Student: The target is the putative monooxygenase YcnE from Marinilabiliaceae: MILITVNFYPSAKHKEDFVLAFNKLAEASRKEDGCITYDIYPKGDGSSEFFLLEKWESKAKLDAHGKSAHFVEFMNAPKEWYEKETKITVYNAKEIE

The starting antibody Fv, with its heavy chain (HC) and light chain (LC) each numbered sequentially, is: VH: QVQLQQPGAELVKPGASVKVSCKASGYTSTVPFMYWVKQRPGQGLEWIGRILPVLDIVNYNQKFKGKATLTVDKSSSTAYMQLSSLTSEDSAVYYCAINLVLSPERGEYWGQGTSVTVSS VL: DIVMTQSQKFMSTSVGDRVSVTCKASQNVKDFVAWYQQKPGQSPKALIYSASYRESGVPDRFTGSGSGTDFTLTISNVQSEDLAEYFCQQVYAFPFTFGAGTKLELK

Predicted complex (target, then binder):
Amino acid sequence: MILITVNFYPSAKHKEDFVLAFNKLAEASRKEDGCITYDIYPKGDGSSEFFLLEKWESKAKLDAHGKSAHFVEFMNAPKEWYEKETKITVYNAKEIE
Amino acid sequence: QVQLQQPGAELVKPGASVKVSCKASGYTSTVPFMYWVKQRPGQGLEWIGRILPVLDIVNYNQKFKGKATLTVDKSSSTAYMQLSSLTSEDSAVYYCAINLVLSPERGEYWGQGTSVTVSS
Amino acid sequence: DIVMTQSQKFMSTSVGDRVSVTCKASQNVKDFVAWYQQKPGQSPKALIYSASYRESGVPDRFTGSGSGTDFTLTISNVQSEDLAEYFCQQVYAFPFTFGAGTKLELK
Repeated sequence: MILITVNFYPSAKHKEDFVLAFNKLAEASRKEDGCITYDIYPKGDGSSEFFLLEKWESKAKLDAHGKSAHFVEFMNAPKEWYEKETKITVYNAKEIE
Repeated sequence: QVQLQQPGAELVKPGASVKVSCKASGYTSTVPFMYWVKQRPGQGLEWIGRILPVLDIVNYNQKFKGKATLTVDKSSSTAYMQLSSLTSEDSAVYYCAINLVLSPERGEYWGQGTSVTVSS
Repeated sequence: DIVMTQSQKFMSTSVGDRVSVTCKASQNVKDFVAWYQQKPGQSPKALIYSASYRESGVPDRFTGSGSGTDFTLTISNVQSEDLAEYFCQQVYAFPFTFGAGTKLELK
């Protein structure tokens, strides 16, 4: 299983633009074959920061995600939307029983 | 400043392979797209494919599937494009480029190009 | 593949003029178009992203406009250093295709 965590740092000015674009990405991504989890959470402290948790069945399914129209569209966001660099971390993970 | 360094020229024989390097520096983003473009004399630009190293995602123009193989050495920030089974149609200038996304560092930067010459 | 058509291969101009380079996509690409400048013996230089946003360090005499299928790069107050070849590119769908280019020449 591929586990991905993402920290997004949209500016306060563009927070609503980011949320609309992300909701479109997430809705389409959850429908993909091999997408186990695609959930975003606001930080909850009044900031514009968001955390995304992704789980993918395999590397091949993640590769297919990278080709998707919804992924390409999201990656085309203007630089003005972000006040800090998005942080992405990828794990090869196994659930402990 | 963002810089991409490529070798200036590669002279290779038909049927061989060549691996063209592209060393990137001058940025702090961990989410670059790195991609390659072919330009033959008097012709336009052809997009070969791209790699997003952080997710280990590689996307190819179908025309170049099997011809080009894209990899990245993350520790040296060096992208590689291997061209296999070389023919005269592969003689061209090959550019690497970097696109910084999801970041206030967003921008697009190109290497100076590598002239690949396939000759008998 | 999405075809990006630059109908004019050459355009003649004079320093101080205003010129517009056009690009037409074979299908709707929203605003996912980039523009590049290339001088002889040099690599392409990115000018515009997302149809209308200037890359850092690009003079404001370069303006991108359009959406959907019709896109324009406008150069106001043309300078001698602006005499180059200009390419559009769609970054909407793979493969990210380029136009054939438009050479801007001195009258």

Tutor: Every structure and binding outcome here comes from prediction, and none from measurement.

Student: LC Tyr49, in the framework, only grazes target Lys79 and Glu80. How does predicted affinity change with LC Y49E?

Tutor: It rises sharply, and this design becomes the parent. Glu49 packs against target Lys79 and forms a salt bridge with it. A marginal contact becomes a pairing of opposite charges, which probably explains the gain.

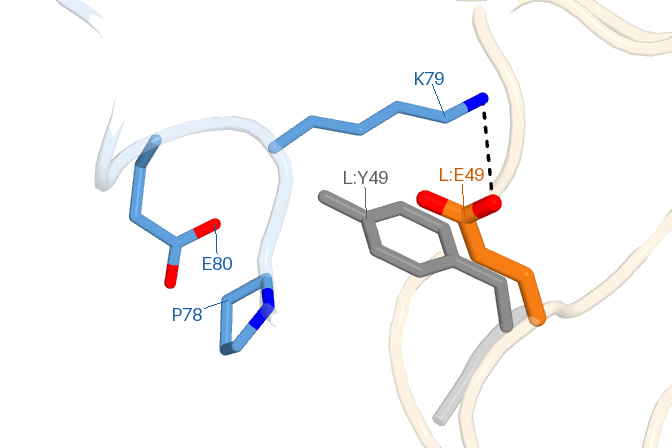
LC Y49E beside target Pro78, Lys79 and Glu80, with the old side chain gray, the new one orange and target residues blue. Dashes in these pictures mark polar contacts in a single prediction; the text goes by what most predictions agree on, which may be fewer bonds.

Student: LC Phe96, in CDR-L3, rests against target Val72. Give me a call on LC F96H: keep, cut, or indifferent?

Tutor: Cut; predicted binding is far worse. His96 makes no lasting contact, and HC Ser29 and Thr30 lose their hydrogen bonds to target Glu85. A smaller, polar ring is likely a poor partner for valine.

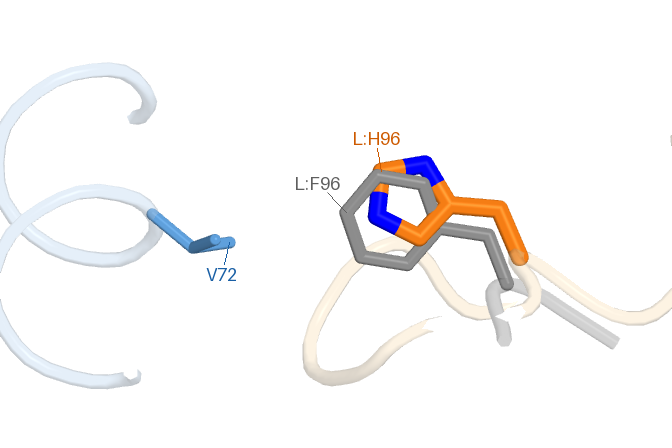
LC F96H with target Val72.

Student: HC Glu105, in CDR-H3, sits near the like-charged target Glu85, and the backbone of LC Val91 hydrogen-bonds to target Asn76. Does HC E105R + LC V91K cost us anything?

Tutor: No, it gains predicted binding and becomes the parent. Arg105 forms a salt bridge with target Glu85, while Lys91 retains the backbone bond. HC Thr30 shifts its hydrogen bonds from target Glu85 to the backbone of Thr86 and Ile88. Turning repulsion into attraction is a plausible reason, but the edits come together, so neither can take the credit.

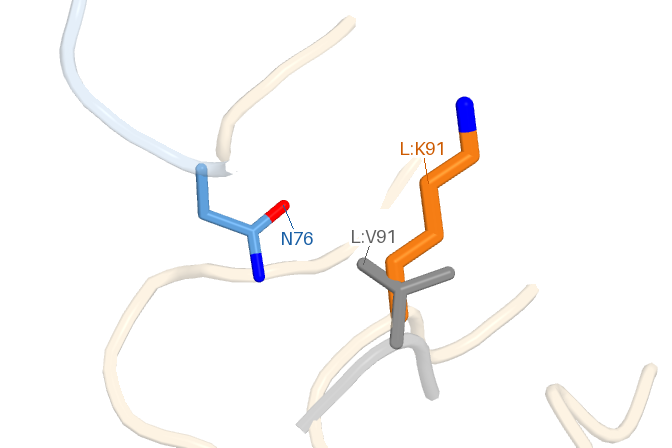
LC V91K with target Asn76.

Student: HC Leu52, in CDR-H2, just brushes target Phe71. If the binder carried HC L52K, would it bind more strongly?

Tutor: No, it is predicted to weaken greatly, so the parent stands. The complex has no reliable modelled arrangement, leaving no contacts to interpret. Putting a charge in a hydrophobic spot may be the trouble.

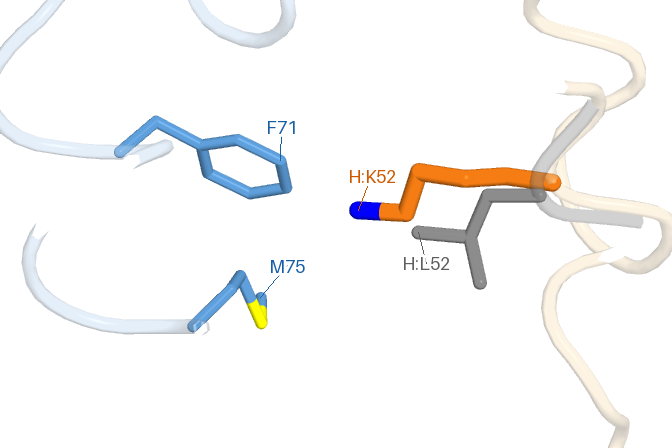
HC L52K laid onto the parent's pose, with target Phe71 and Met75.

Student: HC Asp56, in CDR-H2, lies against target Lys59 and hydrogen-bonds to it through its own backbone. What does HC D56E do to predicted affinity?

Tutor: It holds about steady, and we retain Asp56. Glu56 loses the packing but preserves the backbone bond, which presumably depends little on side-chain length.

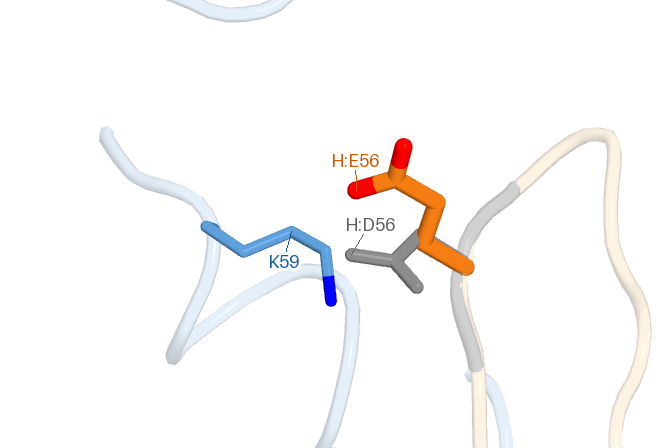
HC D56E with target Lys59.

Student: LC Glu49 has its salt bridge to target Lys79. Keep or cut the reversion, LC E49Y?

Tutor: Cut; predicted binding worsens. Tyr49 only skims target Pro78, Lys79 and Glu80, and LC Tyr53 comes off target Glu80. The salt bridge seems to matter in this parent too.

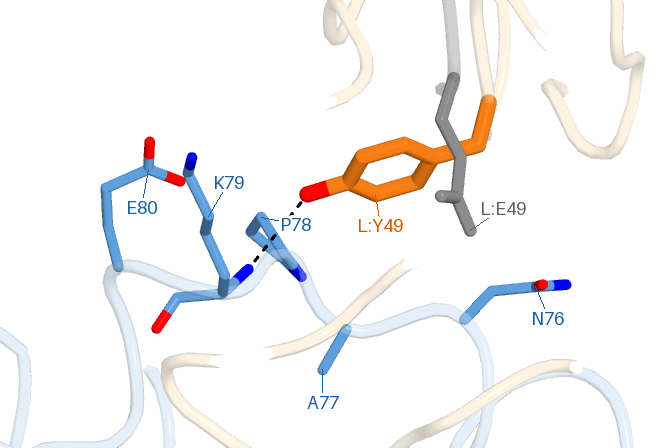
LC E49Y with the target stretch from Asn76 to Glu80.

Student: HC Asn99, in CDR-H3, makes only slight contact with target Lys79. Does HC N99F cost us binding?

Tutor: Yes, a great deal is lost in the prediction, so Asn99 stays. No dependable pose emerges. A bulky ring might crowd the base of the loop, but the contacts cannot settle that.

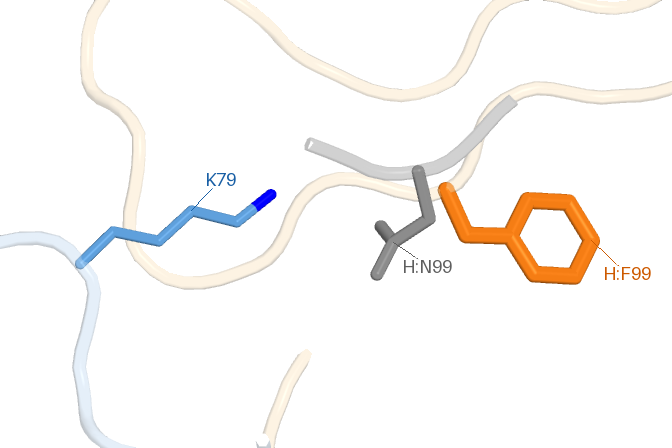
HC N99F laid onto the parent's pose, with target Lys79.

Student: Back to LC Glu49, paired with target Lys79. Would LC E49K make binding stronger?

Tutor: No, it is expected to be much weaker, and Glu49 stays. Lys49 finds no stable contact. Despite some new contacts on HC, LC Tyr53, Lys91 and Phe94 lose their hold on target Glu80, Asn76 and Val72, respectively. Repulsion from target Lys79 is the likely cause: at this position the predictions put negative ahead of neutral, and neutral ahead of positive.

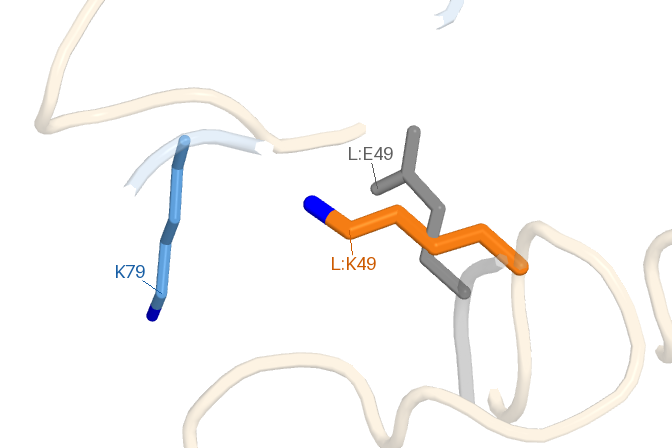
LC E49K with target Lys79.

Student: HC Leu102, in CDR-H3, nestles among target Phe74, Met75, Tyr82 and Thr86, and its backbone hydrogen-bonds with Thr86. How does predicted affinity respond to HC L102P?

Tutor: It falls steeply, so we keep leucine. Pro102 still touches target Met75, Tyr82 and Thr86, but loses Phe74 and the hydrogen bonds. Proline has no backbone NH to donate and a shorter reach, so it probably harms both bonding and fit.

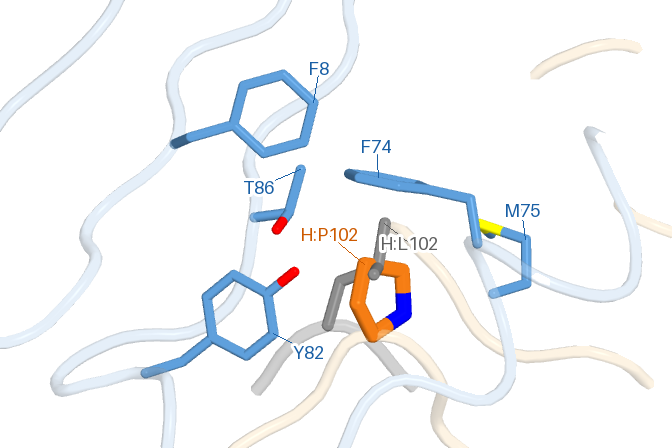
HC L102P with target Phe8, Phe74, Met75, Tyr82 and Thr86.

Student: LC Glu49 pairs with target Lys79, and LC Phe94, in CDR-L3, lies against target Lys67 and Val72. Your call on LC E49Y + LC F94L?

Tutor: Cut; modelled binding is far worse. Tyr49 rests on target Pro78 without the salt bridge, and Leu94 reaches target Lys67 but not Val72. E49Y alone does less damage to the same parent, which suggests that losing the Phe94 ring adds to the cost.

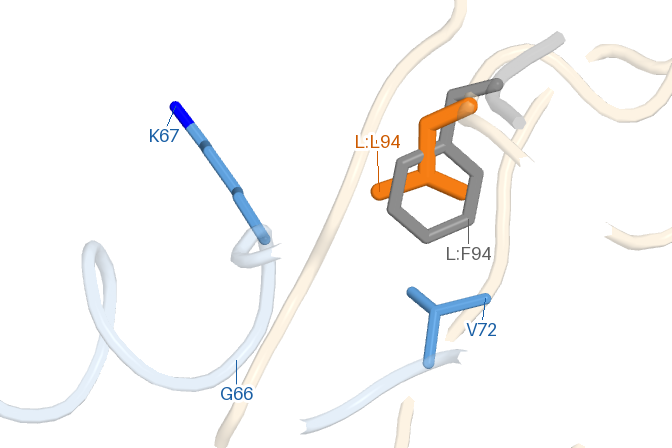
LC F94L with target Gly66, Lys67 and Val72.

Student: HC Met34, in CDR-H1, has no consistent contact with the target. Is there a cost to HC M34L?

Tutor: No cost; predicted binding holds, and the parent is unchanged. Leu34 makes no consistent contact either, so this looks like a tolerated exchange of similar hydrophobic residues.

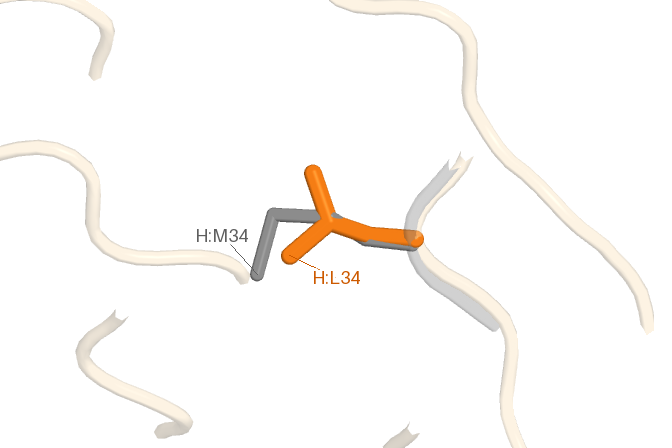
HC M34L, with no target residue close enough to draw.

Student: HC Leu52 still lightly touches target Phe71. Would binding strengthen with HC L52S?

Tutor: No, it is predicted to weaken greatly, and Leu52 stays. Ser52 is out of steady contact, and the surroundings rearrange: HC Leu55 moves from target Ile4 to Ile88, and HC Thr30 loses its bonds to the target backbone. Since lysine and serine both fare badly, leucine's hydrophobic bulk may support the loop more than its light contact suggests.

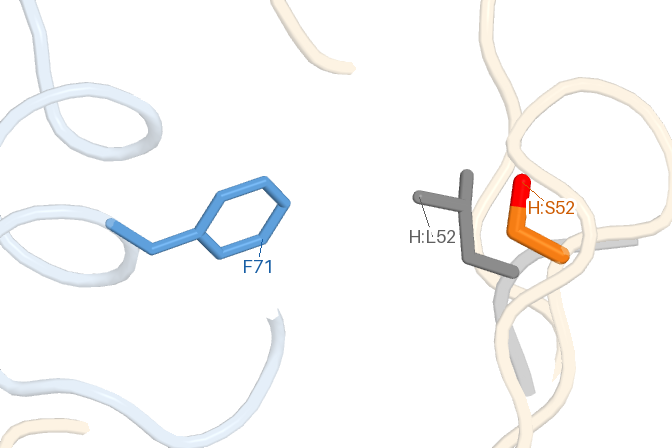
HC L52S with target Phe71.

Student: HC Pro32, in CDR-H1, makes no lasting target contact. Describe the change in predicted affinity from HC P32Y.

Tutor: It rises, making this design the parent. Tyr32 makes no lasting contact either, but HC Leu52 now packs against target Phe71 and HC Arg106 against target Asn76, while HC Thr30 gives up its bonds to the target backbone. The effect seems indirect, perhaps through loop shape; the contacts don't fully explain it.

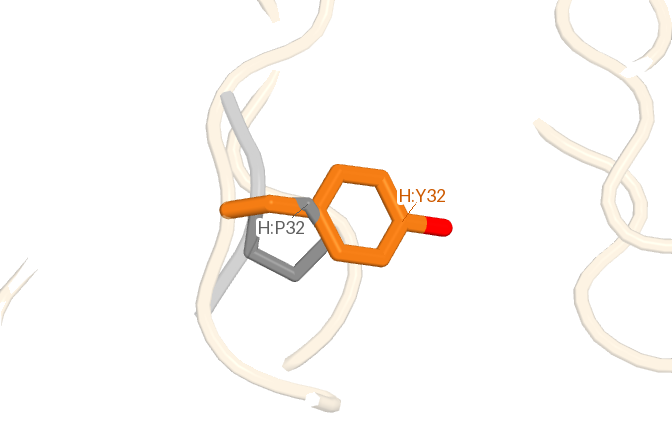
HC P32Y, with no target residue close enough to draw.

Student: HC Leu55, in CDR-H2, touches target Ile4, and LC Phe96 touches target Val72. Keep or cut HC L55F + LC F96L?

Tutor: Cut; predicted binding is far worse. Phe55 spreads across target Ile4, Leu62, Phe71, Ile88 and Val90, but Leu96 loses Val72. That loss echoes F96H, so the missing phenylalanine is a suspect, though neither edit is tested alone. A broader contact in one place does not ensure a better design.

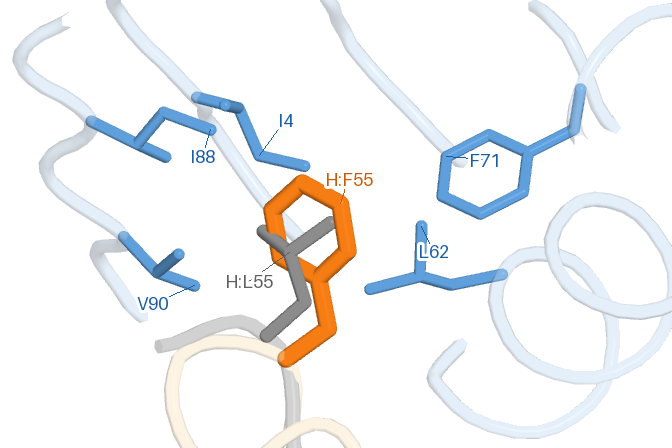
HC L55F with target Ile4, Leu62, Phe71, Ile88 and Val90.

Student: LC Ser50, in CDR-L2, grazes target Asn76. Does LC S50T cost us anything?

Tutor: No, predicted binding is about the same, and we retain serine. Thr50 grazes Asn76 too, so the extra methyl group apparently adds little.

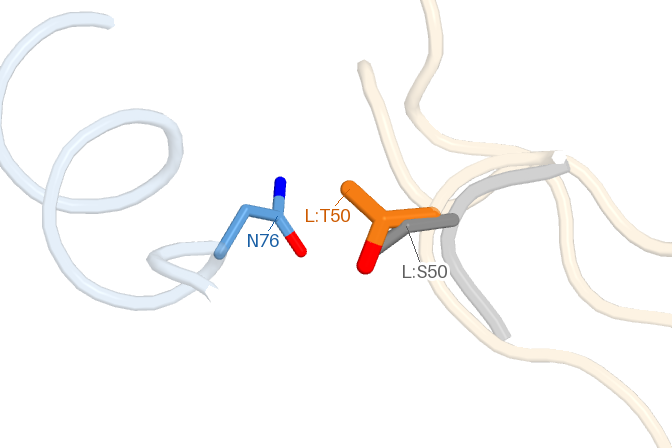
LC S50T with target Asn76.

Student: Which design is best overall?

Tutor: The one carrying LC Y49E + HC E105R + LC V91K + HC P32Y. It is predicted to bind far better than the start, with a confidently modelled interface: VH: QVQLQQPGAELVKPGASVKVSCKASGYTSTVYFMYWVKQRPGQGLEWIGRILPVLDIVNYNQKFKGKATLTVDKSSSTAYMQLSSLTSEDSAVYYCAINLVLSPRRGEYWGQGTSVTVSS VL: DIVMTQSQKFMSTSVGDRVSVTCKASQNVKDFVAWYQQKPGQSPKALIESASYRESGVPDRFTGSGSGTDFTLTISNVQSEDLAEYFCQQKYAFPFTFGAGTKLELK

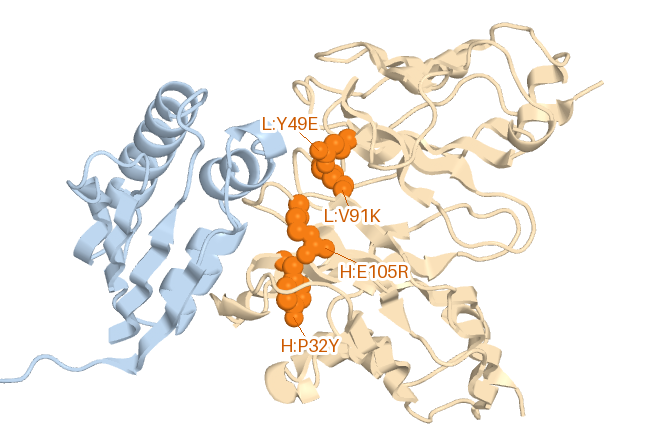
The final complex, with the target pale blue, the binder pale orange and side chains that differ from the start as orange spheres.

Student: So what does this target want from a binder?

Tutor: The predictions favor a hydrophobic center with well-matched charges around it. HC Leu102 fits among target Phe74, Met75 and Tyr82, with its backbone bonded to Thr86. LC Phe94 and Phe96 cover target Val72 on a helix, and HC Leu52 meets Phe71. HC Val31, Val54 and Leu55 supply nonpolar contact with the target's strand residues Ile88 and Ile4.

They also favor an acid at LC 49, near target Lys79, and tyrosine over proline at HC 32. HC Arg105 and LC Lys91 are favored as a pair. The salt bridges from Glu49 and Arg105 appear when those edits are made, but neither is a steady contact in the final model, so their exact geometry is uncertain.

The predictions argue against lysine at LC 49, polar or charged residues at HC 52, phenylalanine at HC 99, proline at HC 102, and giving up the phenylalanines at LC 94 and 96. Conservative edits at HC 34, HC 56 and LC 50 make little predicted difference.